Researcher: A phenylalanine on one of the target's helices sits in the middle of this site, with arginines and lysines around it. The target is the protein component of ribonuclease P from Microcystis aeruginosa, and the binder is a 66-residue helical minibinder.

Target: MGLPQIHRLKHRQDFQAVYGTGKRYHGSHLTLISLEDSCPDAPGPSRFGISISKKVSKKAVVRNRLKRQIRAVIRELLPEIAAGWRGIIIIRPGAIECNYEHFLRELKQLLVKANIIHGH

Starting design: DLEMAKKMSDFIEEYLKRGITDIDRIEEEFFRKYPVSEKERERYADFFYFMHEFIEEELKEEKKNQ

This is the structural model for those sequences.
Amino acid sequence: MGLPQIHRLKHRQDFQAVYGTGKRYHGSHLTLISLEDSCPDAPGPSRFGISISKKVSKKAVVRNRLKRQIRAVIRELLPEIAAGWRGIIIIRPGAIECNYEHFLRELKQLLVKANIIHGH
Amino acid sequence: DLEMAKKMSDFIEEYLKRGITDIDRIEEEFFRKYPVSEKERERYADFFYFMHEFIEEELKEEKKNQ
Repeated sequence: MGLPQIHRLKHRQDFQAVYGTGKRYHGSHLTLISLEDSCPDAPGPSRFGISISKKVSKKAVVRNRLKRQIRAVIRELLPEIAAGWRGIIIIRPGAIECNYEHFLRELKQLLVKANIIHGH
Repeated sequence: DLEMAKKMSDFIEEYLKRGITDIDRIEEEFFRKYPVSEKERERYADFFYFMHEFIEEELKEEKKNQ
């Protein structure tokens, strides 16, 4: 099951803004780039995009499988995710060997560091 | 840097419209025109790879609608 459309980054301008100005949080196999939306009154749903590092795999089947895994992790975490953020998750080398539980733990830790998930 | 991210996107799109699809060539030519530190180049490399896929898909969708 994919990520709902209201939670997906779709526009070139969003990717440019997050890559260009966002804060980076590094884990073992994932990097989170986060950018807080600047609308203080009524923040919309947080939106995410998934990028795969050049060195992970050039095979479309592998890249799509990894993207599907990360989308599933985000979907599971959605009830804990705050509104008003744009995020890009970069899948890094070595991630091909990670299972779902590893991605879930690591991404949640990064989102807590970024204040997108309340840590305690 | 937002300005740099916009330059990269425009550069990639220009090359793809000319039929040049080799992302390694596009990246190398971009950084020849706009030199940056080796550390910054590593940060931008994933952006090139991602935006190449994204813009390639955008151009493909434009052709379907013609």

How do they fit together?

Modeller: Every structure here is a prediction, and each effect on binding comes from a calculation rather than an experiment. That phenylalanine, F15, meets F50 and F54 of the binder's third helix. The binder's first helix runs past target Q16, while its acidic residues pair with target R12, K54, R63 and K67.

Researcher: What does F50Y/E53D/E58K do?

Modeller: Predicted affinity decreases sharply, and no reliable pose emerges. In the starting design, binder F50 lies against target F15, I50 and S51, while E53 forms salt bridges with target R63 and K67, and E58 with R12. A lysine facing R12 could turn attraction into repulsion, but the substitutions cannot be judged separately.

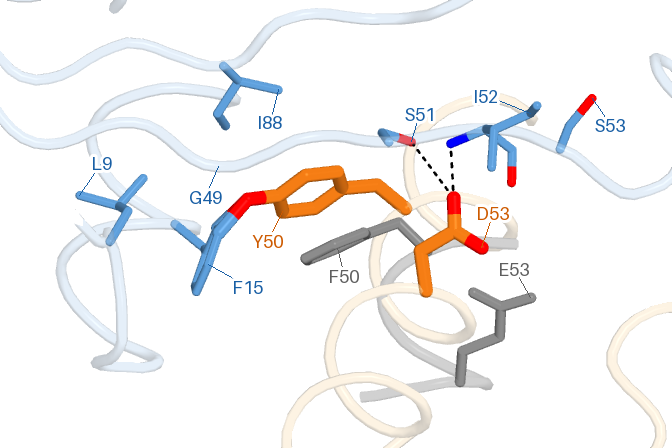
F50Y and E53D near target F15, S51 and I52, with old side chains gray, new ones orange and target residues blue. Here and below, any dashes link polar atoms that lie close in one sampled model; a bond that most other predictions lack is treated as absent in the text.

Researcher: And D1N/K6Y/D46Y, again on the starting design?

Modeller: The modelled interaction gets weaker, and the binder's placement is uncertain. Binder D1 originally makes a backbone hydrogen bond with target G20, and K6 only grazes Q16. Binder D46 hydrogen-bonds to target S53 and the backbone of K54, a job that a bulky tyrosine may be unable to do.

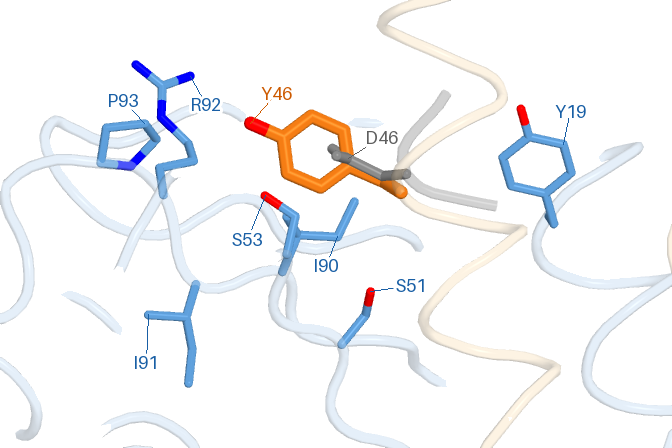
D46Y near target S51, S53 and I90.

Researcher: How does D1S/Y49F fare?

Modeller: Predicted affinity is higher, making this mutant the best design so far. Binder Y49 rests against target K54, and F49 reaches R63 too, plausibly suiting the greasy stems of those side chains. Binder S1 only skims target G20, and D46 loses its bond to the K54 backbone, so the gain comes despite fewer hydrogen bonds.

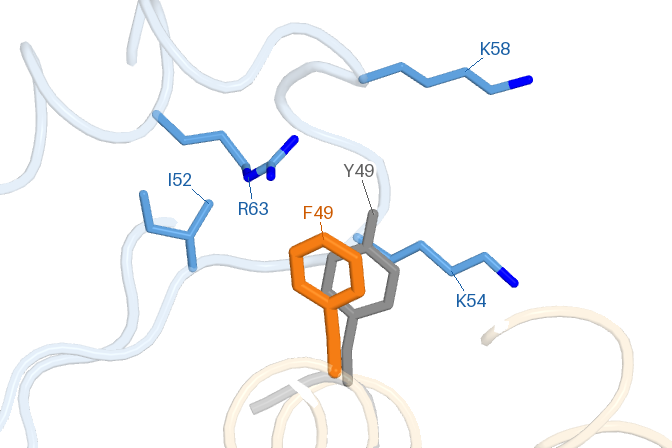
Y49F with target I52, K54, K58 and R63.

Researcher: What if we add L2F/K6E/R43D to that?

Modeller: Predicted affinity decreases. Binder F2 extends the leucine's contact from target Q16 to A17, and position 6 still just brushes Q16. Binder R43 leans on target R24 despite their like charges, whereas D43 makes no lasting contact. Aspartate may simply be too short to benefit from its opposite charge.

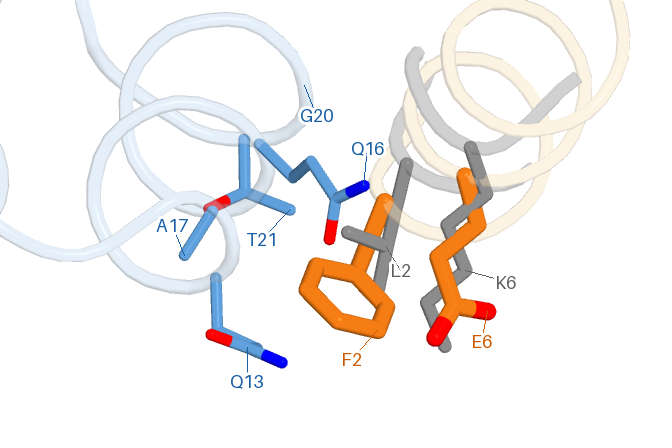
L2F and K6E near target Q16, A17 and G20.

Researcher: What about L2Q/F47V?

Modeller: The modelled interaction gets much weaker. Binder Q2 trades the leucine's packing against target Q16 for glancing contacts. Binder F47 spans target Q16 and Y19, but V47 reaches only Y19. Although binder S9 gains contact with target R12, less nonpolar cover over Q16 probably costs more.

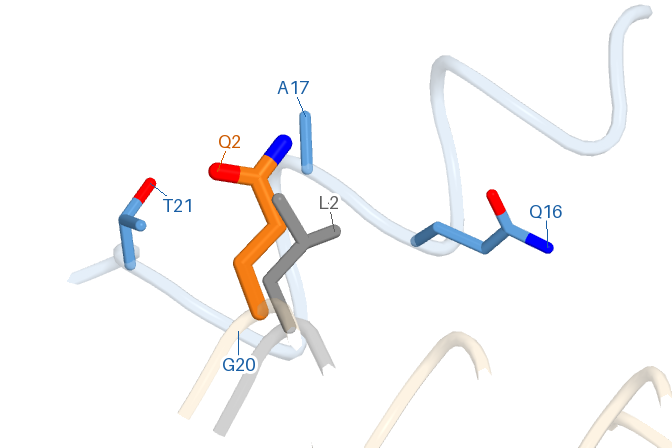
L2Q beside target Q16, A17, G20 and T21.

Researcher: What happens with K6I/F50H/E53N?

Modeller: Predicted affinity increases, and all three substitutions carry forward. Binder H50 keeps a ring against target F15 and S51, exchanges I50 for Y19, and adds a hydrogen bond to S51. Histidine seems suited to this partly aromatic, partly polar patch. Binder I6 remains marginal, and N53 gives up the salt bridges to target R63 and K67, which therefore appear dispensable here.

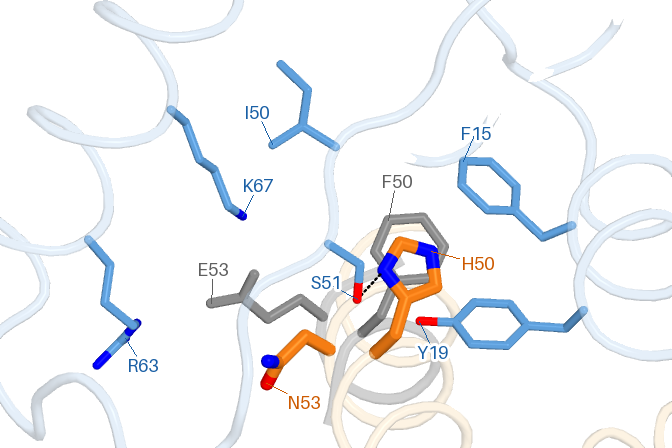
F50H and E53N with target F15, Y19, S51, R63 and K67.

Researcher: And S1Q/D24W/F47W?

Modeller: Predicted affinity is far lower, with no trustworthy pose. In the best design so far, binder S1 has a backbone hydrogen bond with target G20, D24 pairs with K54, and F47 sits against Q16 and Y19. Tryptophan cannot supply that salt bridge and might be crowded at 47, though neither explanation is tested alone.

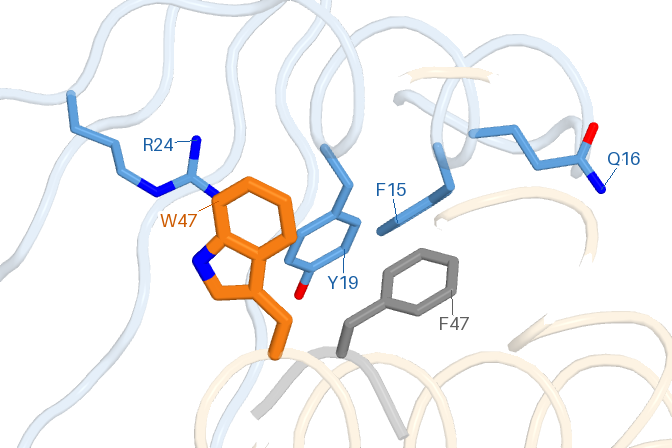
F47W among target F15, Q16, Y19 and R24.

Researcher: How about A5P/S9T/R43Y?

Modeller: The modelled interaction gets stronger, so this becomes the best design so far. Binder P5 keeps the contact with target Q16, and T9 preserves the hydrogen bond to it while also touching R12. Binder Y43 lies against target R24 and hydrogen-bonds to it through its own backbone. Replacing a like charge with a ring plausibly helps, since aromatics stack well with arginine. Elsewhere, binder L2 shifts from target Q16 to A17, H50 leaves Y19, and M51 leaves R12.

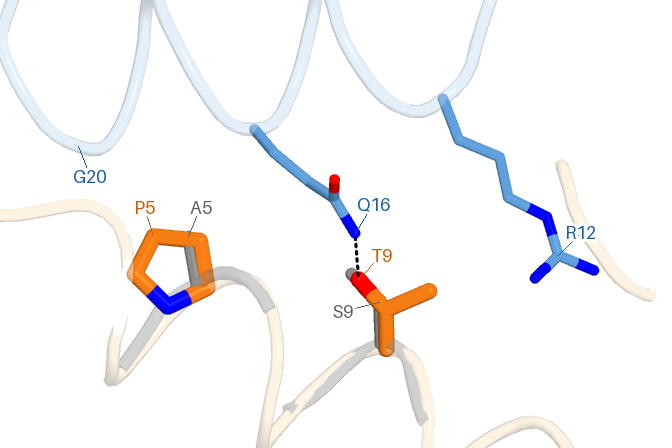
S9T and A5P near target R12, Q16 and G20.

Researcher: From there, what does L2I/E13V/Y43A do?

Modeller: Predicted affinity decreases greatly. Binder I2 loses target A17, V13 cannot form the salt bridge with R12, and A43 loses R24. The hydrogen bonds from binder S1 to target G20 and from D46 to S53 go too. New packing by binder H50 and M51 apparently cannot compensate.

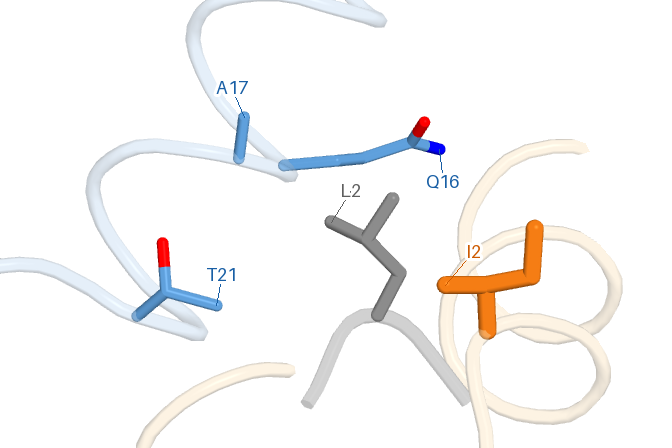
L2I near target Q16, A17 and T21.

Researcher: What about E3M/E13D?

Modeller: Predicted affinity is much lower. Binder position 3 makes no regular target contact either way, and D13 still pairs with target R12. However, binder Y43 loses its backbone bond to target R24, and H50 its bond to S51, while T9 and I55 gain packing. The shorter acid may pull the binder out of position, but the local contacts do not explain so large a loss.

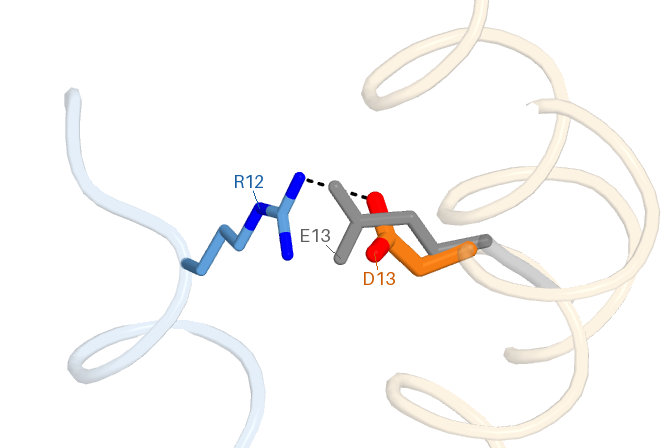
E13D beside target R12.

Researcher: And P5K/E13D/F47V?

Modeller: The modelled interaction gets far weaker, and the binder finds no dependable position. This mutant alters binder P5 and F47, both normally against target Q16, and shortens the acid facing R12. E13D and F47V each appear in an earlier unfavorable mutant, which casts suspicion on them without isolating either.

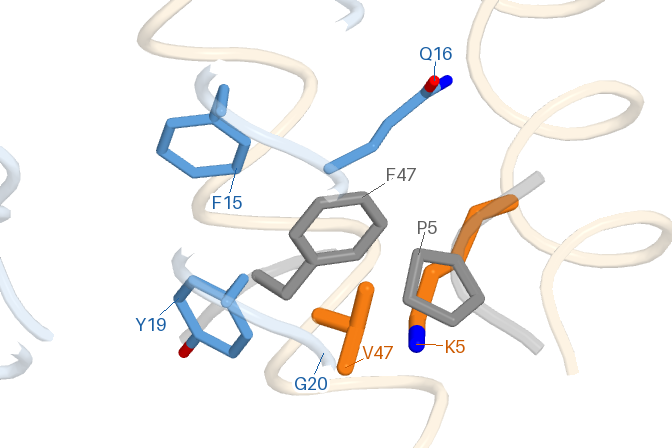
F47V and P5K near target F15, Q16, Y19 and G20.

Researcher: What is the result of L2S/E13Y?

Modeller: There is a steep decrease in predicted affinity. Binder S2 leaves target A17 and only brushes G20 and T21, while Y13 loses R12. Binder S1 and D46 lose their hydrogen bonds to target G20 and S53, although P5 gains contact with G20 and Y43 bonds to the backbone of Y19. Without the leucine and the salt bridge, the binder seems to settle differently.

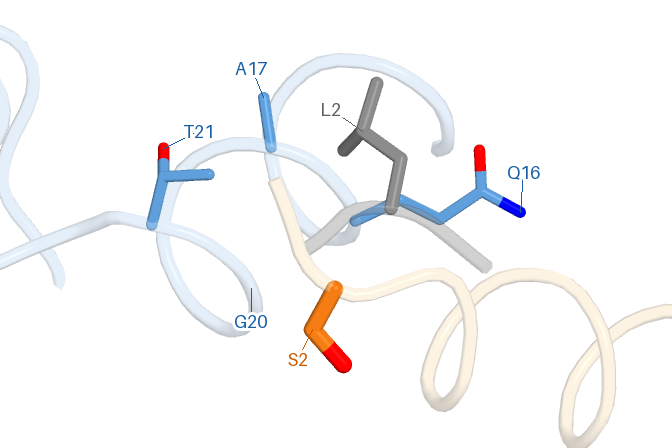
L2S near target Q16, A17, G20 and T21.

Researcher: How does I23V/Y43H compare?

Modeller: Predicted affinity is far lower. Binder V23 loses the isoleucine's faint contact with target K54, while H43 keeps both the packing and the backbone bond with R24. Binder D46 stops nestling against target S53 and I90, and F47 loses Q16. The smaller side chains may loosen the fit, but their own contacts explain little.

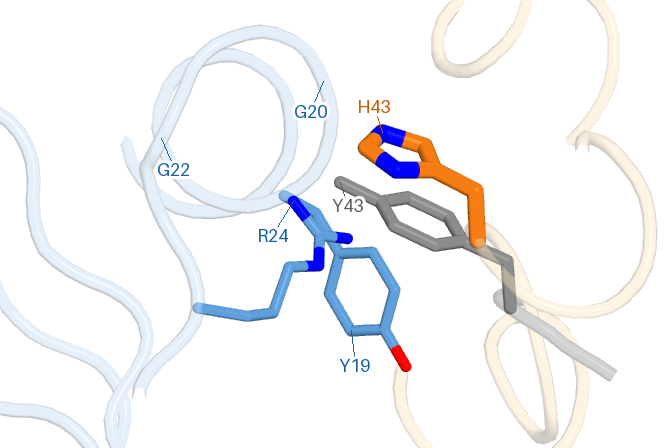
Y43H with target Y19, G20, G22 and R24.

Researcher: What about P5A/E38D/H50F?

Modeller: The modelled interaction gets considerably weaker. Binder A5 still touches target Q16, and position 38 stays off the interface. Binder F50 meets target F15 and S51 but cannot make the histidine's hydrogen bond, and F49 loses target S53 and R63. That supports a role for the bond to S51, though the other substitutions may contribute.

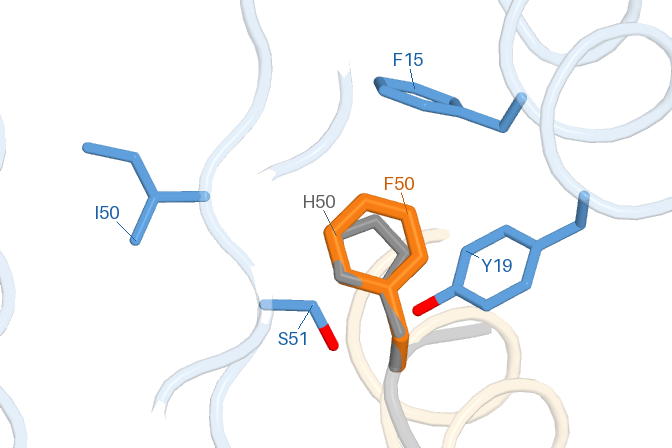
H50F with target F15, Y19, I50 and S51.

Researcher: And I23F/H52F?

Modeller: Predicted affinity increases, and this mutant is now the best design so far. Where binder I23 only grazes target K54, F23 lies against it, probably covering the lysine's hydrocarbon stem. Binder F47 also gains contact with target F15. Binder position 52 has no stable target contact before or after, so any effect there is presumably indirect.

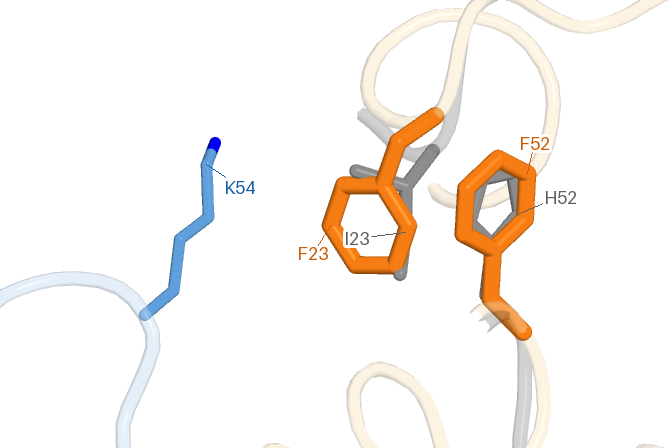
I23F and H52F, with target K54.

Researcher: What does H50D/F54Y/E58D do to that design?

Modeller: Predicted affinity decreases sharply. Binder D50 keeps the hydrogen bond to target S51 but loses F15. Binder F54 touches target K10, H11, R12 and F15, whereas Y54 retains only R12 and bonds to the backbone of K10. Binder D58 keeps its salt bridge to target R12 but not the packing. With binder F47 also leaving target F15, the likely lesson is that polar bonds cannot replace burial of that ring.

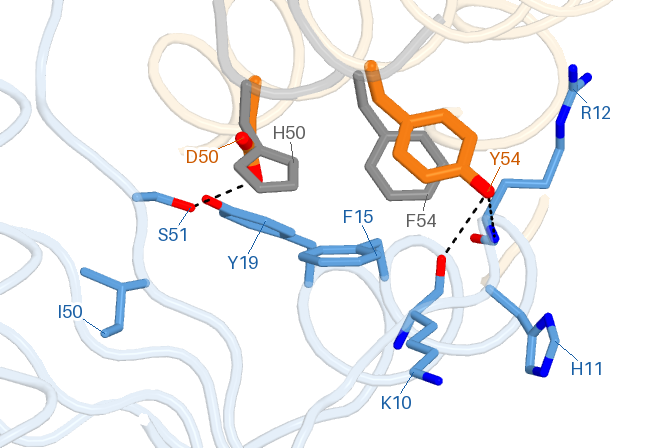
F54Y and H50D near target K10, H11, R12, F15 and S51.

Researcher: Which design is best overall?

Modeller: The one carrying D1S/A5P/K6I/S9T/I23F/R43Y/Y49F/F50H/H52F/E53N. Its predicted affinity is far higher than the starting design's, and its interface is modelled with confidence.

Final design: SLEMPIKMTDFIEEYLKRGITDFDRIEEEFFRKYPVSEKEREYYADFFFHMFNFIEEELKEEKKNQ

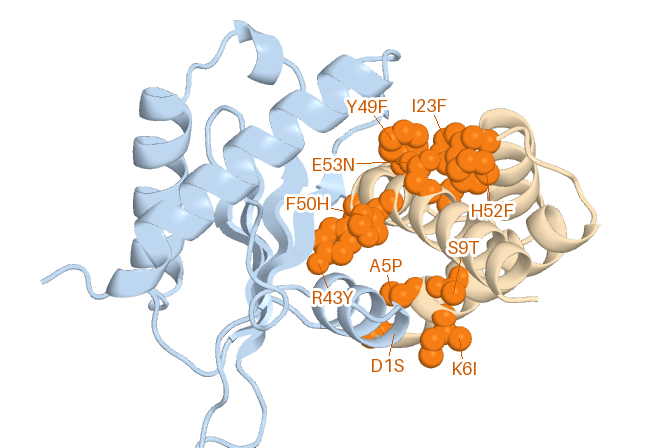
The final complex, with the target pale blue, the binder pale orange and side chains that differ from the start as orange spheres.

Researcher: So what does this target want from a binder?

Modeller: The predictions favor rings around target F15: phenylalanines at binder positions 47 and 54, and a histidine at 50 that also hydrogen-bonds to target S51. They favor aromatics against basic residues too, with binder Y43 on target R24 and binder F23 and F49 on K54. Acids belong at specific places: binder E13 and E58 at target R12, D24 at K54, and D46 at S53. Along the first helix, binder P5 and T9 meet target Q16, S1 bonds to the backbone of G20, and leucine is preferred at 2.

Because substitutions come in groups, the warnings are inferences. The predictions disfavor uncovering target F15, shortening or removing the glutamates at R12, and putting smaller side chains at binder positions 23, 43 and 47. Extra bulk is no general remedy either, since mutants with tyrosine at 46, 50 or 54, or tryptophans at 24 and 47, all have lower predicted affinity.